The starting design is a 69-residue minibinder with three helices, directed at an acyl-CoA-binding protein from Gammaproteobacteria.

Target sequence: MTFSQFCRRAIMPFHTQTVKDYAMSDLQKAFEEALNYVKTAEGDFSPSNEMKLEMYALYKQASEGDVSGSRPGMMDFVGRAKYDAWSKLQGVSKDEAMQRYVDVIADLKKRYS

Starting binder sequence: NEEEGMSKEELIELIERYIREAIRILGGSPVYYPYSIEDYRAMLRKMDREELLESLREIKEEVRKLRQQ

The two are predicted to dock like this:
Amino acid sequence: MTFSQFCRRAIMPFHTQTVKDYAMSDLQKAFEEALNYVKTAEGDFSPSNEMKLEMYALYKQASEGDVSGSRPGMMDFVGRAKYDAWSKLQGVSKDEAMQRYVDVIADLKKRYS
Amino acid sequence: NEEEGMSKEELIELIERYIREAIRILGGSPVYYPYSIEDYRAMLRKMDREELLESLREIKEEVRKLRQQ
């Protein structure tokens, strides 16, 4: 079965995926481009620790939603900082977190370009 | 092991040395540690021996992870 044949079988009434996937593609694409920029950035890209925690928290909120799990122990300095940064975004929708992540990366590009 | 023979005060002092090393690696950035050294010591003094040994294990692991970044 070719990929084209597989796609034709998905053309029938698109109850759960087609409209949702299509409606999210521009924001999702922008979010994934921002993630790739961070992953592949070269040279002078060196965000502050505060910026790193903000980017982490927005990524977690966008991908997983509200904070979950127990707060790390007091000797886990980095883990607590990450958890606490993520917990501050409780109630922020996944789409809003994606948009804010994109906006943060756009601002970083402006500063480091 | 040598840690089993340490007094509580000796354990607290060792834990503090690891806390100071973690802070040094983190560049003194306050976003990672909300308490002063004095506050950490006060918290450690309230712990029993088992809690101190666990805290030591935990801060050793944190320092090990930080050294690998």
């Amino acid at each position: 079965m070719t990929f084209s044949q597989f796609c034709r079988r998905a053309i029938m009434p698109f109850h759960t995926q087609t409209v949702k996937d299509y409606a999210m593609s521009d924001l999702q694409k922008a979010f994934e481009e921002a993630l790739n920029y961070v992953k592949t950035a070269e040279g002078d890209f060196s965000p502050s620790n505060e910026m790193k925690l903000e980017m982490y928290a927005l990524y977690k909120q966008a991908s997983e939603g509200d904070v979950s799990g127990s707060r790390p122990g007091m000797m886990d300095f980095v883990g607590r900082a990450k958890y606490d940064a993520w917990s501050k975004l409780q109630g922020v929708s996944k789409d809003e977190a994606m948009q804010r992540y994109v906006d943060v990366i756009a601002d970083l590009k402006k500063r480091y370009s | 092991n040598e840690e089993e023979g340490m007094s509580k005060e000796e354990l607290i002092e060792l834990i503090e040395r690891y806390i100071r090393e973690a802070i040094r690696i983190l560049g003194g950035s306050p976003v990672y540690y909300p308490y002063s050294i004095e506050d950490y010591r006060a918290m450690l003094r309230k712990m029993d021996r088992e809690e101190l040994l666990e805290s030591l294990r935990e801060i050793k692991e944190e320092v090990r992870k930080l050294r690998q970044q």

The binder gathers around a hydrophobic patch formed by target M74 and M75, in a loop, and F77, in the adjoining helix. Binder I19, A22, L26, Y33, Y40 and I59 surround target F77. Binder I19, S55, E58 and I59 meet target M75, while binder Y40, M43 and M47 cover target M74.

To one side, the binder loop carrying S29, V31 and Y32 lies against target N49, E50 and L53. In the binder's third helix, E62 hydrogen-bonds to the backbone of target F77 and V78, but sits close to another negative charge, target D76. All structures and outcomes here are computed, and none comes from a laboratory measurement. Each variant is compared with its parent, the best design up to that point.

The first variant, I59V/K65R, changes the third helix, where I59 rests on target M75 and F77 and K65 only grazes target D76. Predicted binding is reduced. V59 keeps both partners and R65 forms a salt bridge with D76, but binder L26 loses its contact with F77. A new charge pair evidently does not guarantee a better interface, and the starting design remains the parent.

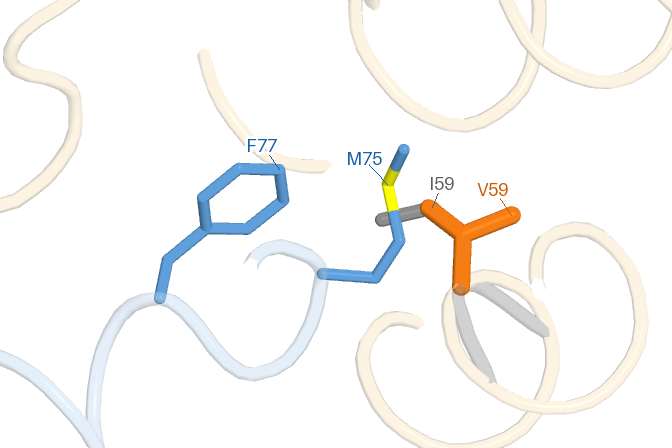
I59V beside target M75 and F77, with the parent laid onto the variant's pose; the old side chain is gray, the new one orange and target residues blue. Only one of the repeated predictions is pictured each time, with dashes for its possible hydrogen bonds; only those that persist from model to model count as bonds in the text.

Y35K/E58Y/I59F puts aromatic rings at two third-helix positions, where E58 touches target M75 and I59 touches both M75 and F77. It also replaces loop residue Y35, which brushes target R80. The predicted effect is strongly negative, and the binder can no longer be placed reliably on the target. Two adjacent rings may crowd M75, although there are no dependable contacts to confirm this.

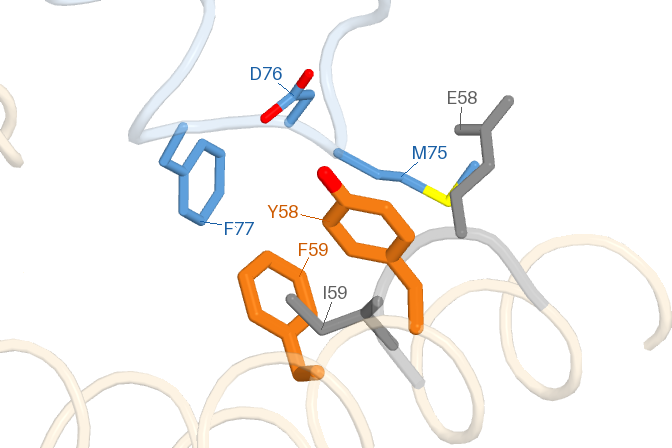
I59F and E58Y, shown with target M75, D76 and F77.

I15P/L44P/L66V makes one replacement in each helix. All three original residues are peripheral: I15 and L44 just reach target M75, and L66 just reaches target V78. Predicted binding falls sharply, with no trustworthy model of the complex. Proline lacks the backbone hydrogen that helical hydrogen bonds need, so the likely problem is damage to the helices that position the contact residues.

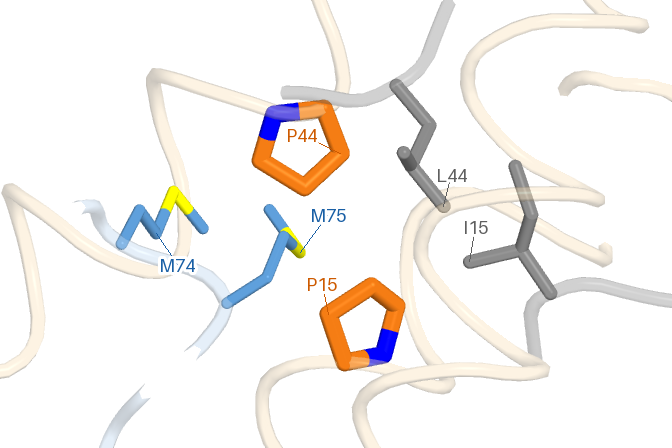
L44P and I15P near target M74 and M75.

S29D/Y33F alters the loop after the first helix. Here S29 hydrogen-bonds to target N49, and Y33 lies against target F77. Predicted binding is improved. Both new residues keep those contacts. Elsewhere, binder E62 gains contact with F77, while binder L26, Y32 and S55 lose target F77, L53 and M75, respectively.

Aspartate may be a better hydrogen-bond acceptor for the asparagine amide, and phenylalanine may suit a nonpolar neighbor because it has no hydroxyl to bury. Their contributions cannot be separated, and both are carried forward in the new parent.

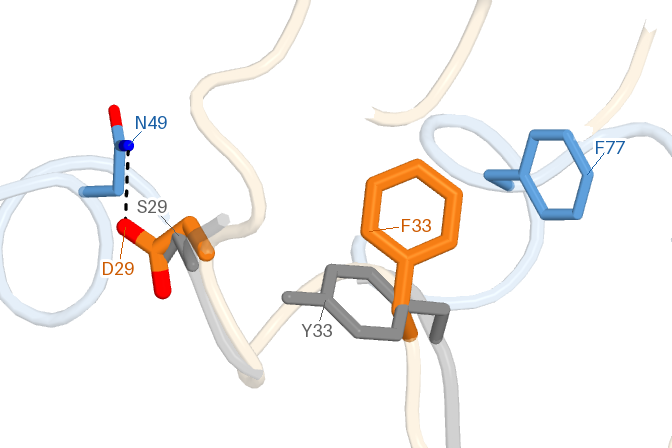
S29D and Y33F with target N49 and F77.

In this parent, Y35 skims target R80, I59 still sits on target M75 and F77, and K65 has no lasting partner. Replacing them as Y35D/I59M/K65R has a negative predicted effect. M59 reaches the same two residues, neither D35 nor R65 holds a target contact, and binder E62 no longer rests on target D76. Flexible methionine may fit less well at position 59, but the contacts do not settle the cause.

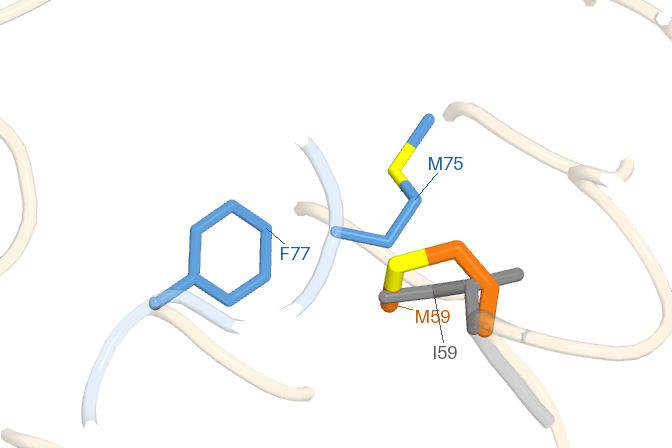
I59M between target M75 and F77, with the parent superimposed on the variant's pose.

A22G/L44F/I59L reshapes the hydrophobic face. In the first helix, A22 touches target F77; in the second, L44 grazes target M75; and in the third, I59 contacts both. Predicted binding is reduced. F44 now lies against M75 and L59 keeps both partners, but G22 hardly reaches F77. Binder Y40 shifts from F77 to M75, and binder E58 loses M75. Glycine may both loosen the enclosure of F77 and weaken the first helix.

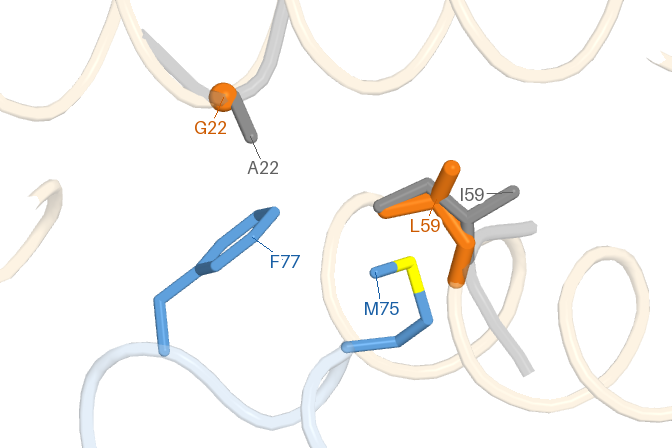
I59L and A22G alongside target M75 and F77.

I15Y/E58W introduces large aromatic residues near target M75, which I15 lightly brushes and E58 contacts directly. The result is a large drop in predicted binding, and the binder's placement becomes uncertain. As with the earlier tyrosine at position 58, excess bulk is a plausible cause, though neither ring is tested alone.

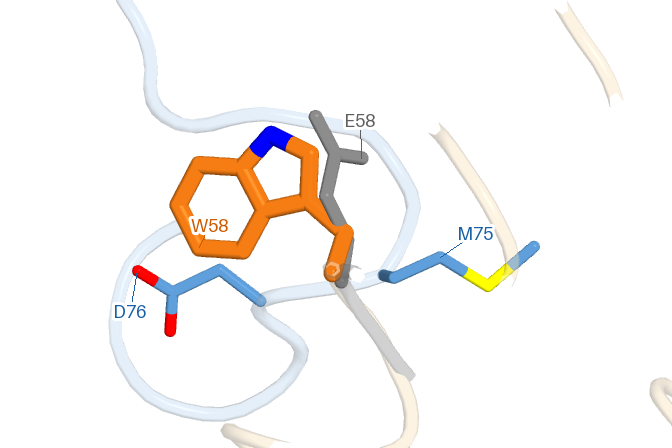
E58W near target M75 and D76, with the variant laid onto the parent's pose.

L26F/Y40H/M43E changes three packing residues. L26, in the first helix, now meets target V78, while Y40 and M43, in the second, meet target F77 and M74. Predicted binding is greatly reduced, and no reliable bound arrangement emerges. Histidine and glutamate probably make a poor cover for this nonpolar patch, and the larger residue at position 26 may add strain.

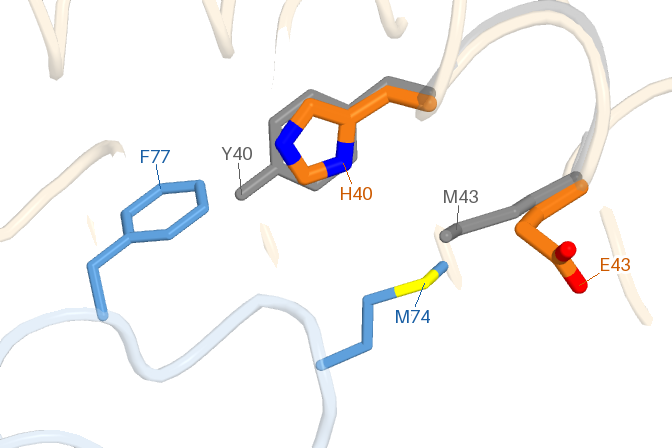
Y40H and M43E with target M74 and F77, the variant superimposed on the parent's pose.

A22D/F33Y/M47G replaces two neighbors of target F77, A22 and F33, along with loop residue M47, which in this parent scarcely reaches target M74. The predicted effect is negative. D22 and Y33 still touch F77, G47 has no stable partner, and binder E62 loses its packing against target D76 and F77. Burying a carboxylate beside a phenyl ring is probably costly, and restoring tyrosine may undo part of the earlier gain.

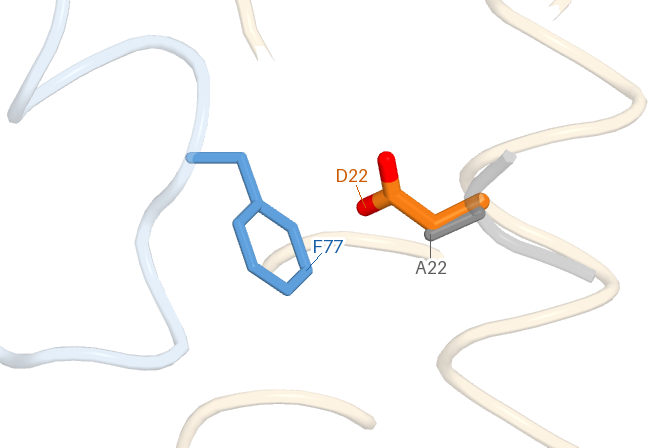
A22D next to target F77.

Y32R/E58V acts on both the loop and the third helix. Y32 spans target N49, F77, V78 and A81, and E58 lies along target M75. Predicted binding drops steeply, leaving no dependable picture of the interface. Arginine may be unable to stand in for a ring that bridges two parts of the site, and valine, branched close to the backbone, tends to suit a helix less well than glutamate.

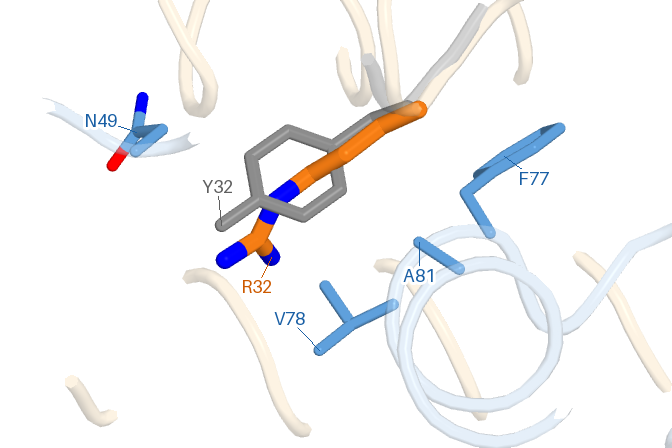
Y32R among target N49, F77, V78 and A81, with the variant laid onto the parent's pose.

D29S/E62R restores serine where D29 hydrogen-bonds to target N49, and reverses the charge of E62, which touches target D76 and F77. Predicted binding is reduced. R62 makes a salt bridge with D76 but does not pack against F77, and S29 keeps the hydrogen bond to N49 without the accompanying packing. These losses may outweigh the charge attraction. Once again, a variant that pairs arginine with D76 fails to displace its parent.

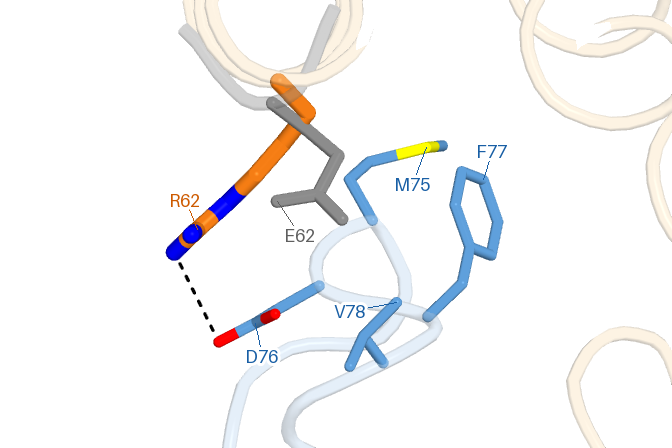
E62R with target M75, D76, F77 and V78.

Y35K/I59A/E62H also changes the glutamate beside target D76, together with I59, on target M75 and F77, and Y35, at the fringe of target R80. The predicted effect is positive. H62 packs against D76 and F77 and hydrogen-bonds to the backbone of target F77 and V78. A59 touches only M75, and K35 makes no persistent contact.

A largely neutral histidine plausibly relieves the repulsion while offering packing and backbone bonds that arginine did not. Alanine may leave room for it, but no replacement is isolated here. All three join S29D/Y33F in the new parent.

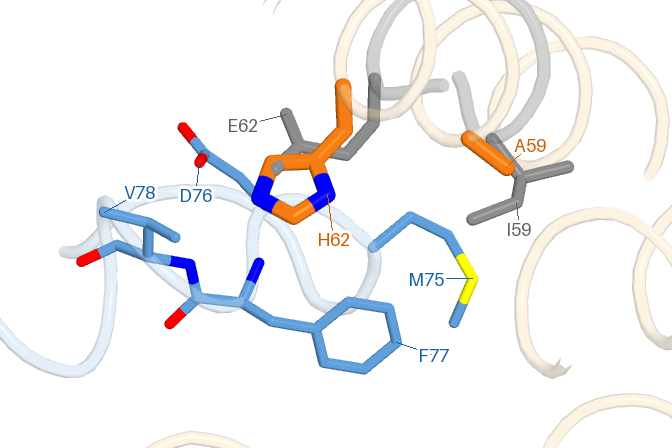
E62H and I59A against target M75, D76, F77 and V78.

D29E/E58D preserves both charges and changes only length, extending the residue that hydrogen-bonds to target N49 and shortening one that rests on target M75. Predicted binding is much reduced. E29 loses its hold on N49, D58 still touches M75, and binder L44 loses a contact with target M74. The N49 interaction seems to depend on reach, so even a conservative replacement can break it.

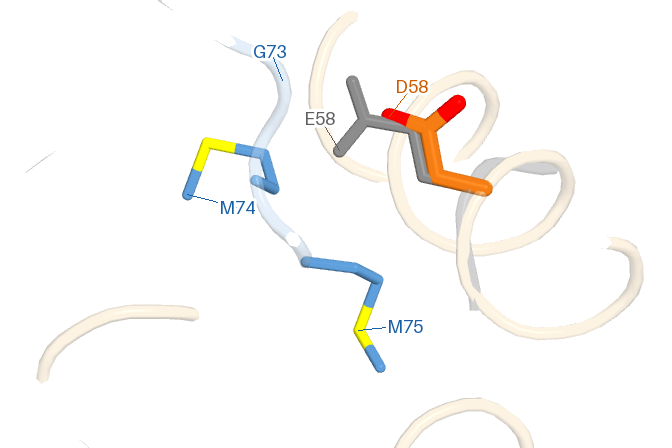
E58D beside target G73, M74 and M75, with the parent laid onto the variant's pose.

A22V/E58H enlarges the alanine facing target F77 and puts a ring in place of the glutamate on target M75. This lowers predicted binding. Both new residues keep their partners, and binder H62 gains packing against target V78, but binder Y32 loses F77. Valine may nudge F77 away from the loop, although histidine at position 58 could also be responsible.

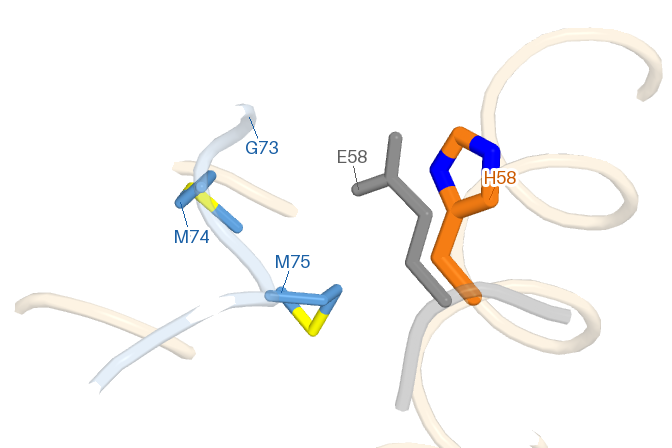
E58H near target G73, M74 and M75.

V31R/M47I/A59M involves three separate contacts: loop residue V31 on target E50 and L53, M47 on target M74, and A59 on target M75. The predicted effect is large and negative. R31 keeps both partners but forms no salt bridge with E50, and I47 lets go of M74. M59 reaches target F77, yet binder Y32 loses that ring, H62 loses its bond to the F77 backbone, and E58 loses M75. Added bulk at position 59 may displace more useful contacts.

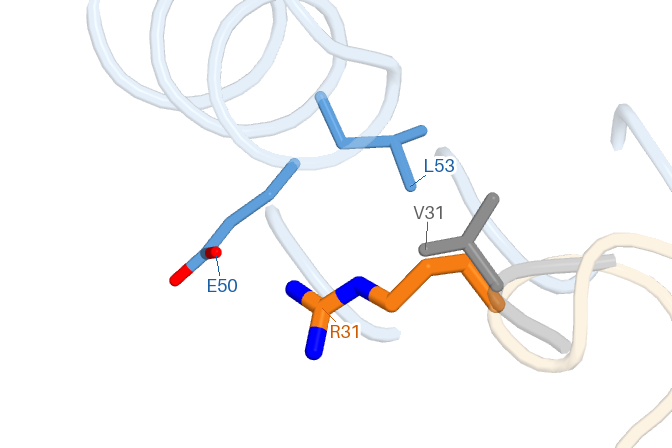
V31R with target E50 and L53, the parent superimposed on the variant's pose.

D29T/L44D/L66F replaces the hydrogen-bond partner of target N49, a leucine lying on target M74, and another leucine at the edge of target V78. Predicted binding is strongly reduced. T29 retains the hydrogen bond, F66 meets target F77 and V78, and binder Y40 gains M74. However, D44 hardly reaches M74, and binder Y32 loses F77. A charge beside the methionine is probably unfavorable, and the new ring may compete with Y32.

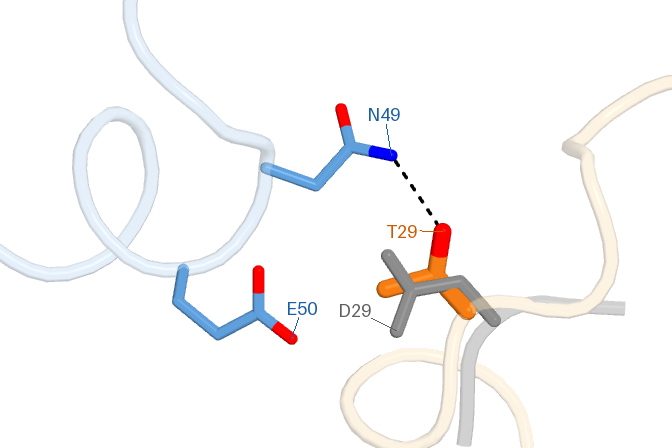
D29T beside target N49 and E50.

The best design overall is therefore S29D/Y33F/Y35K/I59A/E62H. Its predicted binding is greatly improved over the starting design, and its interface is modelled with confidence.

Final binder sequence: NEEEGMSKEELIELIERYIREAIRILGGDPVYFPKSIEDYRAMLRKMDREELLESLREAKEHVRKLRQQ

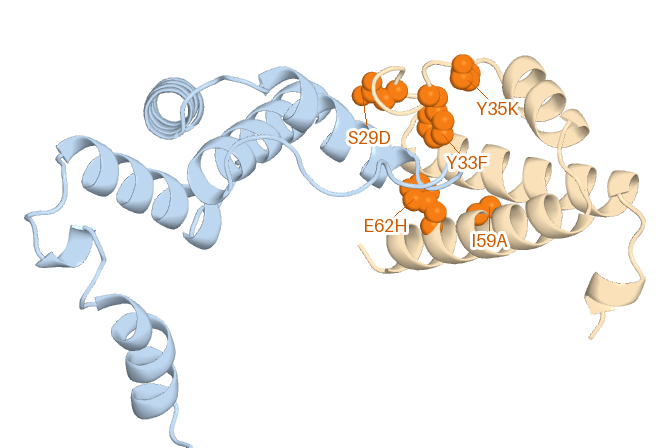
The whole final complex, with the target pale blue, the binder pale orange and side chains that differ from the start as orange spheres.

For this target, the predictions favor a closely fitted, mostly nonpolar cover for M74, M75 and F77. Binder I19, A22, Y32, F33 and Y40 enclose target F77, with a small side chain at 22 and aromatic rings at 32, 33 and 40. Binder M43, L44 and M47 supply hydrophobic chains for target M74, while binder I19, E58 and A59 meet target M75. At the margins, binder L26 rests on target V78, and binder V31 on target E50 and L53. The favored polar contacts are a short hydrogen-bond acceptor at binder position 29 for target N49, and histidine at 62, accompanied by alanine at 59, for the backbone of target F77 and V78.

Because every variant combines replacements, the cautions are inferences. The predictions argue against proline or glycine in the binder's helices, acidic residues at 22, 43 or 44, arginine at 31 or 32, a longer side chain at 29, and extra bulk at 22 or 59. They also favor keeping E58, since every variant that replaces it fares worse. A new salt bridge to target D76 or an added hydrophobic contact is not enough to improve predicted binding, so each should be weighed against what it disturbs around target F77.